A binder for this site on a Sulfobacillus thioesterase faces mixed chemistry: an exposed strand offering backbone hydrogen bonds, hydrophobic side chains beside it, and a rim rich in positive charge. All structures and outcomes described here are computed, not measured.

Target sequence: MSNSPTQWETVVRWAECDAAGIIYHARVFDWFSEARVSWLAEHALSYYHVLRPQGVELLVKSAHAHFRHALAPGDRVRVTIRLQQITPTRATFHYEGFLWREEWILALEGETDHAFVQGGRAQRLDRRHPDIYQAFCESLEITGGMRSSAQQEAQ

Starting minibinder, 66 residues: MELSPEEREAEADMAEIDALLAESRANGGKEVITATATIDENGELSIRLEGLADDDYISKVEIELS

Predicted complex (target, then binder):
Amino acid sequence: MSNSPTQWETVVRWAECDAAGIIYHARVFDWFSEARVSWLAEHALSYYHVLRPQGVELLVKSAHAHFRHALAPGDRVRVTIRLQQITPTRATFHYEGFLWREEWILALEGETDHAFVQGGRAQRLDRRHPDIYQAFCESLEITGGMRSSAQQEAQ
Amino acid sequence: MELSPEEREAEADMAEIDALLAESRANGGKEVITATATIDENGELSIRLEGLADDDYISKVEIELS
């Protein structure tokens, strides 16, 4: 867990604070998106150089965040990301966010769930872009990841 | 020929996503995002977004408790 290979750090911005705090916390999805872009680039699946030029869209079907600690302006936040599941039709990412409090403490967890879309239609990535699908499969953490039933039987 | 369980799952998932895409087109191309914010009994906040949207769009969604 503490050895996730992909991490991002940020500082909570002052301009987005409000009295209710809800809009402020929703900015966490911006951080998830940045972490995801970096993860994709590190795994030869660059959003801007591999996916989009081939017409592959990774649309967000759902996103969640759960906070154990409130975030405040000036907080140092470190976000980790891993690919949690890959199927021919979906990719799911898991995120953990840590606050600096003399040590890194777990302050939030999240997930995003994505569909593969091309030309305005849902697509099976394994058929339309088998090299991209294979790159996702190879990037799945062996001990913490899940694969489709077809990928599992190939083992 | 009959589909395997894995093939049936993929076909059902694609049909679900295509239905969401068709709904967006019928709504003038507007993306529809449902946002839910809850506070549990320990005072811990959860935020959930559901719909089908481009990544850039969901990063601009603002949520208020009502």

Each trial modifies the best design so far, the incumbent. Residues belong to the binder unless marked as the target's.

Trial 1. What happens with glutamate in place of Ala10, tryptophan in place of both Glu16 and Leu52, and aspartate in place of Glu44? Ala10 touches target Arg124, Glu16 pairs with target Lys61 and Arg90, Leu52 meets target Leu59 and Lys61, and Glu44 reaches target His66 and Arg68.

Result: Predicted affinity decreases sharply. The binder shifts, Trp16 forms neither salt bridge, and Asp44 falls short of target Arg68. These losses and the added bulk may outweigh Glu10's new salt bridge to target Arg124.

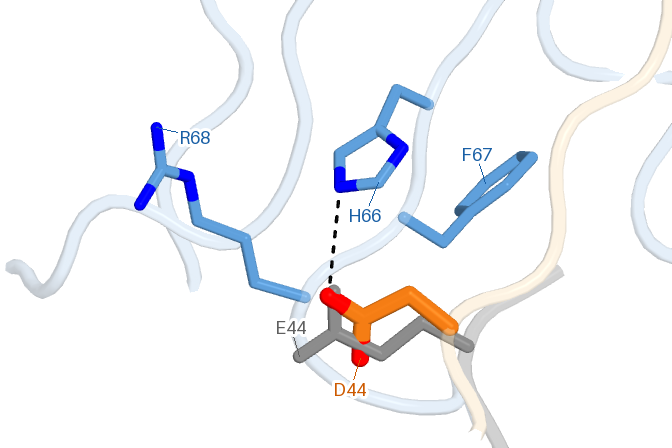
Aspartate (orange) in place of Glu44 (gray), with target His66, Phe67 and Arg68 (blue). Only one of the repeated predictions is pictured each time, with dashes for its possible hydrogen bonds; a bond that most other predictions lack is treated as absent in the text.

Trial 2. What about phenylalanine in place of Glu16, tyrosine in place of Leu21 and Leu52, and histidine in place of Lys60? Glu16 and Leu52 both touch target Lys61, Leu21 rests against target Val117 and Arg121, and Lys60 has no lasting contact.

Result: The set is predicted to be harmful. Tyr21 now meets target Gly120 and Tyr52 target Val60, while position 16 and Asp55 lose their salt bridges, a plausible cost.

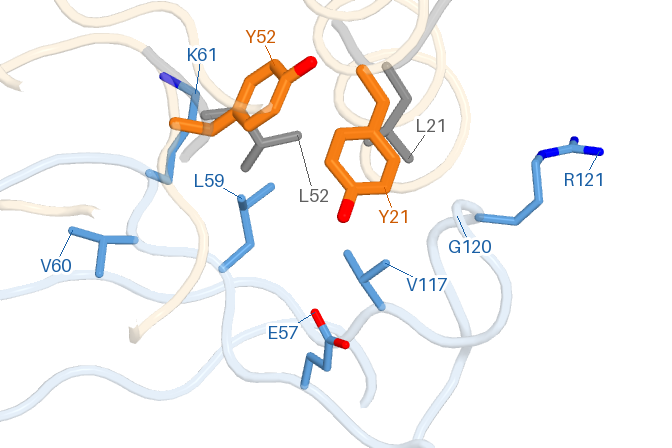
Tyrosine in place of Leu52 and Leu21, near target Val60, Lys61 and Val117.

Trial 3. How does the first helix take glycine in place of Asp13, leucine in place of Met14, proline in place of Asp18 and glutamine in place of Arg25? The original residues' partners include target Arg90, Gln123, Arg121 and Gly120, respectively.

Result: This is predicted to be strongly deleterious. Of the four, only Leu14 stays in contact. Glycine and proline probably also destabilize the helix.

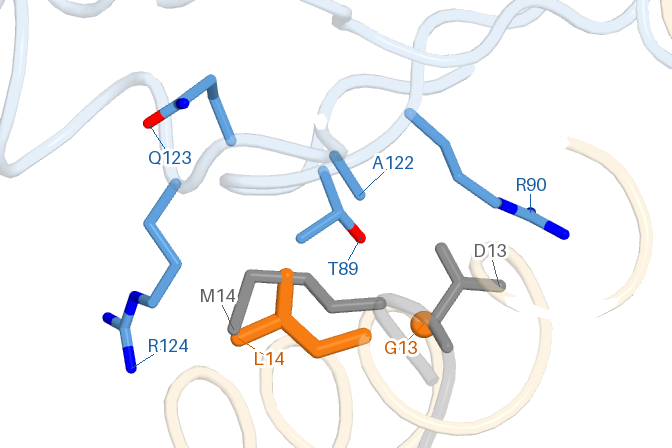
Leucine in place of Met14 and glycine in place of Asp13, beside target Thr89, Arg90 and Arg124.

Trial 4. What follows from asparagine in place of Glu44, aspartate in place of Gly51 and alanine in place of Glu64? Glu44 hydrogen-bonds to target His66, Gly51 bonds to the backbone of target Lys61, and Glu64 lies outside the interface.

Result: The combination is predicted to be neutral, and the incumbent stays. The binder shifts, and Asp51 adds a salt bridge to target Lys61, perhaps offsetting the hydrogen bond lost at position 44.

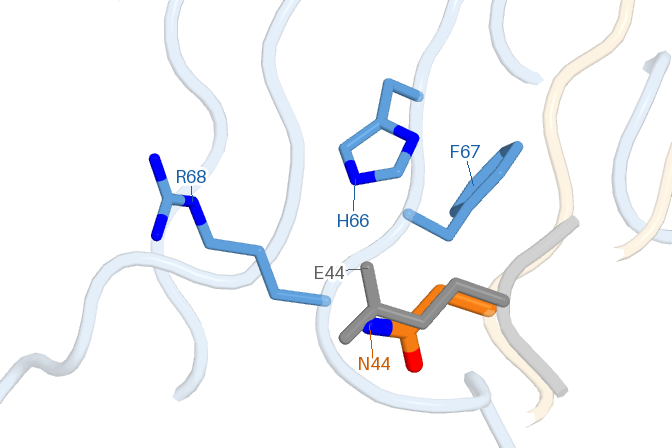
Asparagine in place of Glu44, near target His66 and Arg68.

Trial 5. What comes of leucine in place of Met14, tryptophan in place of Asp18, methionine in place of Ile58 and lysine in place of the noncontacting Glu64? Met14 lies along target Ala122 to Arg124, Asp18 bonds to target Arg121 and Ala122, and Ile58 touches target Val60.

Result: Predicted affinity decreases. The binder shifts, though Leu14 and Met58 keep their partners. Trp18 merely leans on target Arg121, so its missing polar bonds are a likely cause.

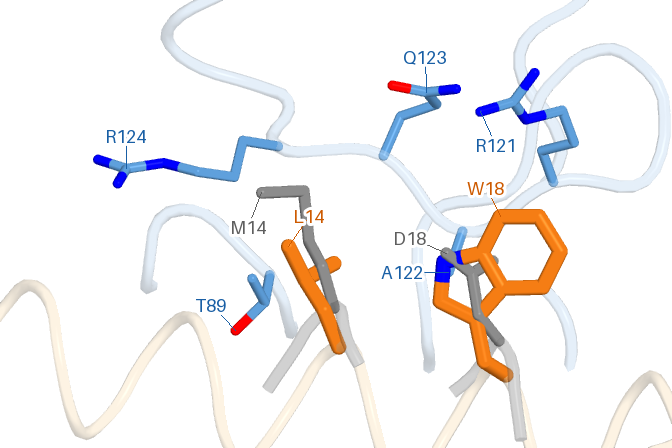
Leucine in place of Met14 and tryptophan in place of Asp18, along target Arg121 to Arg124.

Trial 6. What about aspartate in place of Glu6, histidine in place of Asp18 and Leu21, and leucine in place of Ile47? Glu6 sits near target Glu153, Asp18 and Leu21 touch target Arg121, and Ile47 nestles among target His25, Ala26, Phe29 and Phe67.

Result: Together they are predicted to be deleterious. Leu47 keeps those neighbors, but His18 lacks the salt bridge and His21 leaves target Val117 for target Gly120, which may explain the decline.

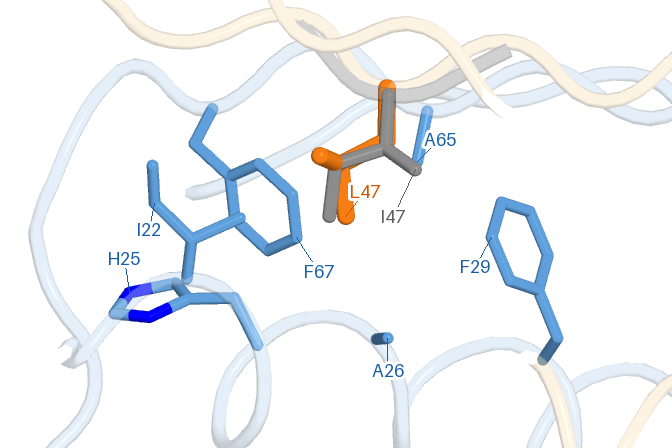
Leucine in place of Ile47, among target His25, Ala26, Phe29 and Phe67.

Trial 7. What happens with asparagine in place of Asp18, methionine in place of Ile33 and leucine in place of Ile58? Asp18 pairs with target Arg121, Ile33 in the first strand has no stable partner, and Ile58 in the second helix touches target Val60.

Result: Predicted affinity increases, and all three substitutions enter the incumbent. Asn18 gives up the salt bridge but keeps its hydrogen bond to the backbone of target Ala122, and Met33 grazes the target. Leu58 adds packing against target Phe29 and a backbone hydrogen bond to target Asp30, possibly seating its helix better.

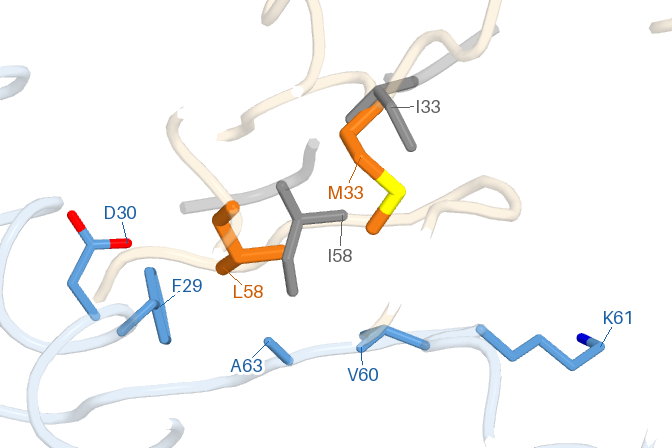
Leucine in place of Ile58 and methionine in place of Ile33, near target Phe29, Asp30 and Val60.

Trial 8. How does the design fare with serine in place of Ala10, valine in place of Thr36, glutamate in place of Asp56 and glutamine in place of Tyr57? Ala10 meets target Arg124, Thr36 has no partner, Asp56 brushes target Ser33 and Tyr47, and Tyr57 hydrogen-bonds to target Glu34.

Result: The set is predicted to be harmless but is not retained. Ser10 keeps its contact, while Glu56 and Gln57 disengage. A new salt bridge from Glu6 to target Arg124 may compensate.

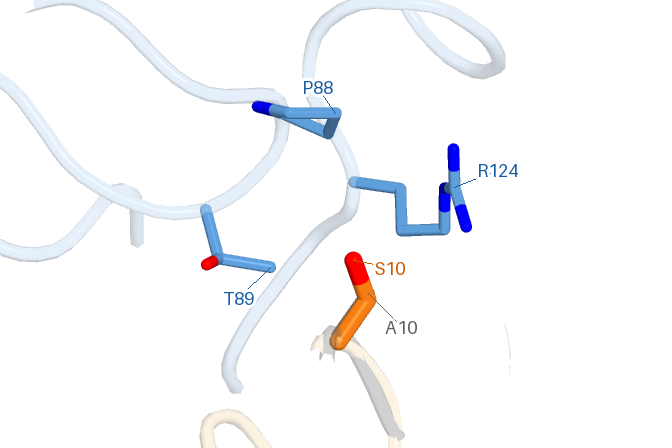
Serine in place of Ala10, beside target Pro88, Thr89 and Arg124.

Trial 9. What follows from leucine in place of Met14, glycine in place of Ala35, threonine in place of Arg48 and arginine in place of Asp54? Met14 touches target Thr89 and Ala122 to Arg124, Ala35 is off the interface, and Arg48 and Asp54 only skim the target strand.

Result: The four are predicted to be beneficial and are carried forward. Leu14 preserves the packing, Gly35 and Arg54 offer little contact, and Thr48 hydrogen-bonds to target His64. That bond and threonine's preference for strands may contribute.

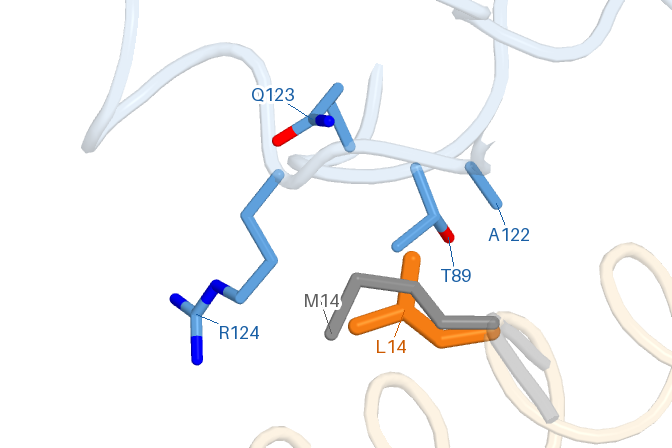
Leucine in place of Met14, against target Thr89 and Ala122 to Arg124.

Trial 10. What about glycine in place of Ser46, isoleucine in place of Leu49 and methionine in place of Leu58? Ser46 hydrogen-bonds to target His66, and both leucines press against target Phe29.

Result: Predicted affinity decreases. Gly46 loses that bond, Ile49 stops packing against target Ala63, and Met58 retains only target Val60, suggesting a looser fit.

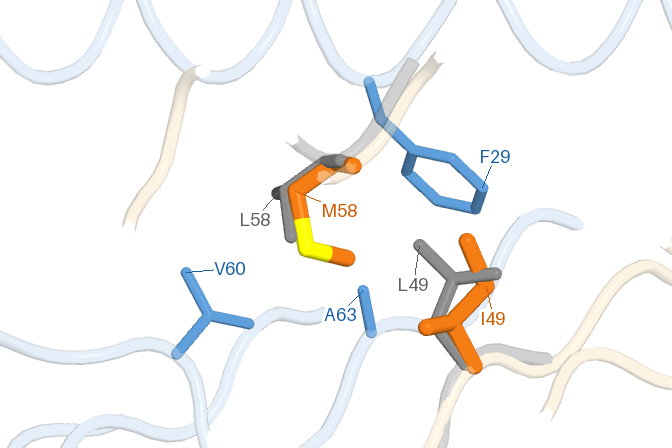
Isoleucine in place of Leu49 and methionine in place of Leu58, near target Phe29, Val60 and Ala63.

Trial 11. What comes of isoleucine in place of Glu16 and Leu58, histidine in place of Leu20 and methionine in place of Ala37? Glu16 pairs with target Lys61, which Leu20 grazes. Leu58 spans target Phe29 and Val60, and Ala37 touches target Ile22.

Result: These substitutions are predicted to be very harmful. His20 and Met37 keep similar contacts, but Ile16 disengages and Ile58 loses target Val60. The missing salt bridge and thinner packing probably both matter.

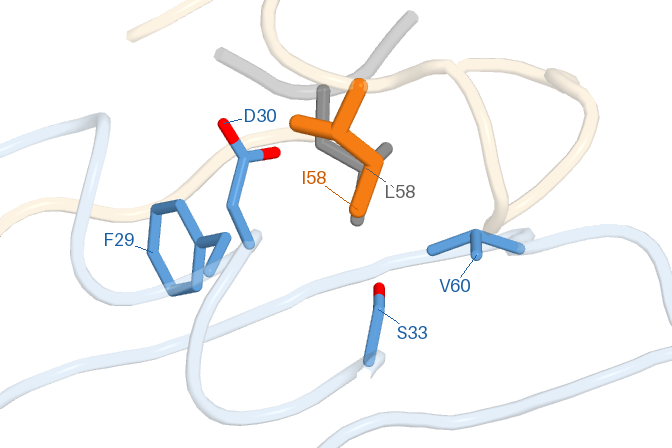
Isoleucine in place of Leu58, near target Phe29 and Val60.

Trial 12. What happens with phenylalanine in place of Leu20, methionine in place of Thr48 and isoleucine in place of Leu49? Leu20 brushes target Lys61, Thr48 bonds to target His64, and Leu49 contacts target Phe29 and Ala63.

Result: The trio is predicted to be deleterious. Phe20 finds no partner, Met48 trades the hydrogen bond for packing, and Ile49 again loses packing against target Ala63, hinting that leucine's shape fits better.

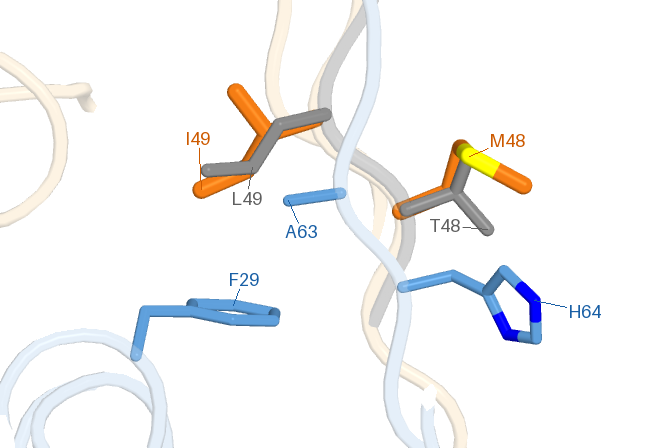
Isoleucine in place of Leu49 and methionine in place of Thr48, with target Phe29, Ala63 and His64.

Trial 13. How does the design fare with asparagine in place of Leu21 and Glu44, and valine in place of Ile63? Leu21 touches target Val117 and Arg121, Glu44 target His66 and Arg68, and Ile63 target Ile22.

Result: Predicted affinity decreases. Val63 keeps its contact, Asn44 hardly reaches the target, and Asn21 hydrogen-bonds to the backbone of target Gly120, apparently too little to repay the lost packing.

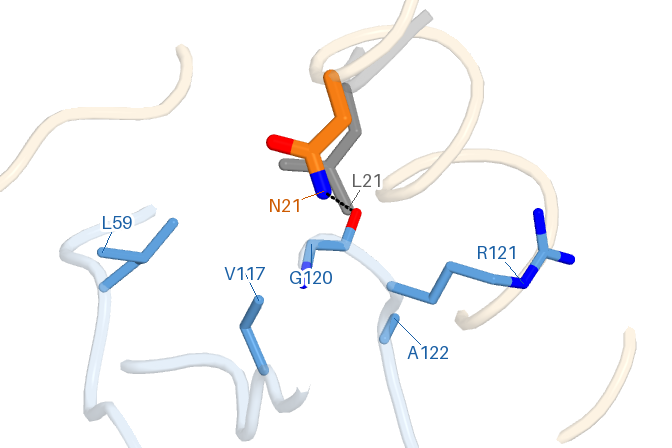
Asparagine in place of Leu21, near target Val117, Gly120 and Arg121.

Trial 14. What about tyrosine in place of Glu16, threonine in place of Glu44, serine in place of Ile47 and phenylalanine in place of Leu52? Glu16 and Leu52 meet target Lys61, Glu44 bonds to target His66, and Ile47 sits against target Phe29 and Phe67.

Result: Predicted affinity decreases steeply. Phe52 keeps its partners, but both glutamates' bonds vanish, as does packing against target Ile22. Ser47 hydrogen-bonds to target His25 yet seems too small and polar for this hydrophobic patch.

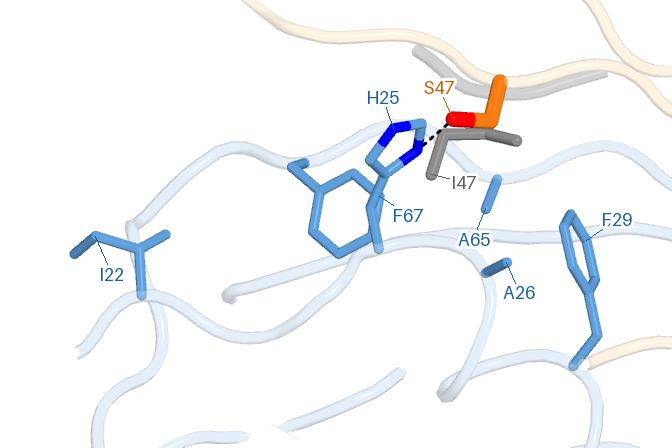
Serine in place of Ile47, among target His25, Phe29 and Phe67.

Trial 15. What follows from glutamate in place of Arg8, serine in place of Ala10, alanine in place of Glu31 and glutamine in place of Tyr57? In this incumbent only Ala10 reaches the target, grazing its Thr89 and Arg124.

Result: The set is predicted to be helpful and joins the incumbent. Ser10 rests against target Arg124, which Glu6 now pairs with, while the other three remain out of contact. Both interactions also appear in the neutral trial 8, so contacts do not readily explain the gain.

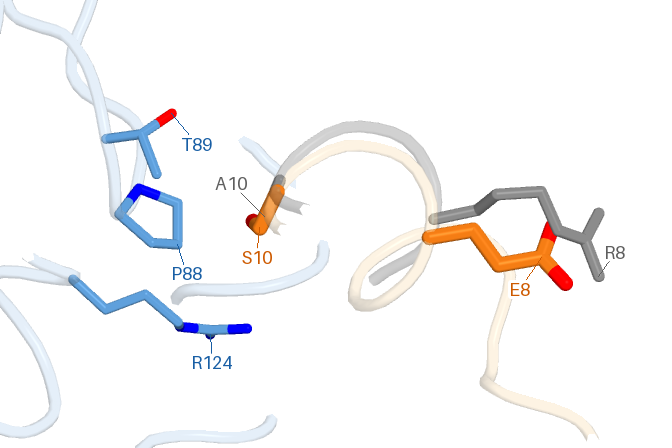
Serine in place of Ala10 and glutamate in place of Arg8, with target Thr89 and Arg124.

Trial 16. What comes of alanine in place of Glu7, isoleucine in place of Leu45, leucine in place of Ala53 and glutamine in place of Leu65? Glu7 pairs with target Arg127, Leu45 touches target His25 and Phe67, Ala53 bonds to the backbone of target Val60, and Leu65 meets target Ile22.

Result: The combination is predicted to be highly deleterious. The backbone bonds survive, but Ala7 loses the salt bridge, Ile45 stops packing against target Phe67, and polar Gln65 lies against hydrophobic target Ile22. Each could contribute.

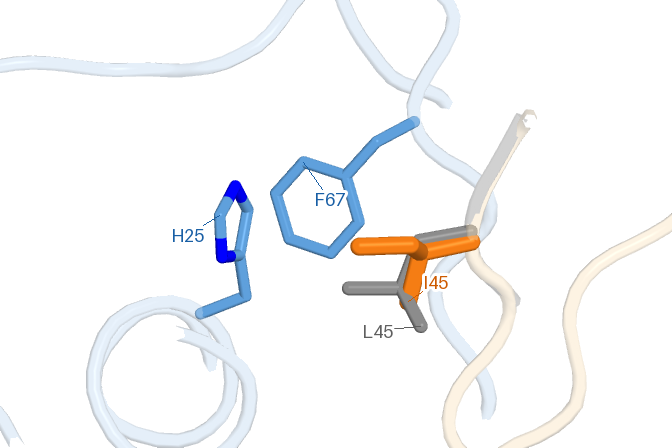
Isoleucine in place of Leu45, beside target His25 and Phe67.

The best design combines the substitutions of trials 7, 9 and 15, and its predicted affinity is far above that of the start.

Final sequence: MELSPEEEESEADLAEINALLAESRANGGKAVMTGTATIDENGELSITLEGLARDDQLSKVEIELS

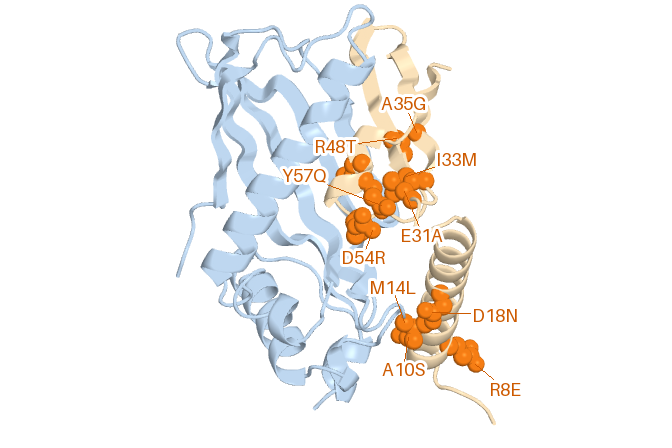
The final complex, with the target pale blue, the binder pale orange and substituted side chains as orange spheres.

What does this target want from a binder? The predictions favor backbone pairing along target Val60 to Phe67, supported by aliphatic Leu45, Ile47 and Leu49 around target His25, Phe29 and Phe67. Alternating with these, polar Glu44, Ser46 and Thr48 hydrogen-bond to target His66 and His64. Leu58 covers target Val60, while Ile63 and Leu65 cover target Ile22.

On the first helix, they favor acidic Glu7, Asp13 and Glu16 facing target Arg127, Arg90 and Lys61, leucines at 14 and 21, and a compact hydrogen-bonding residue at 18. They disfavor hydrophobic replacements for Glu16, aromatics at 52, isoleucine at 45 or 49, polar residues at 21 or 47, and helix breakers. Because every trial combines substitutions, these preferences remain inferences.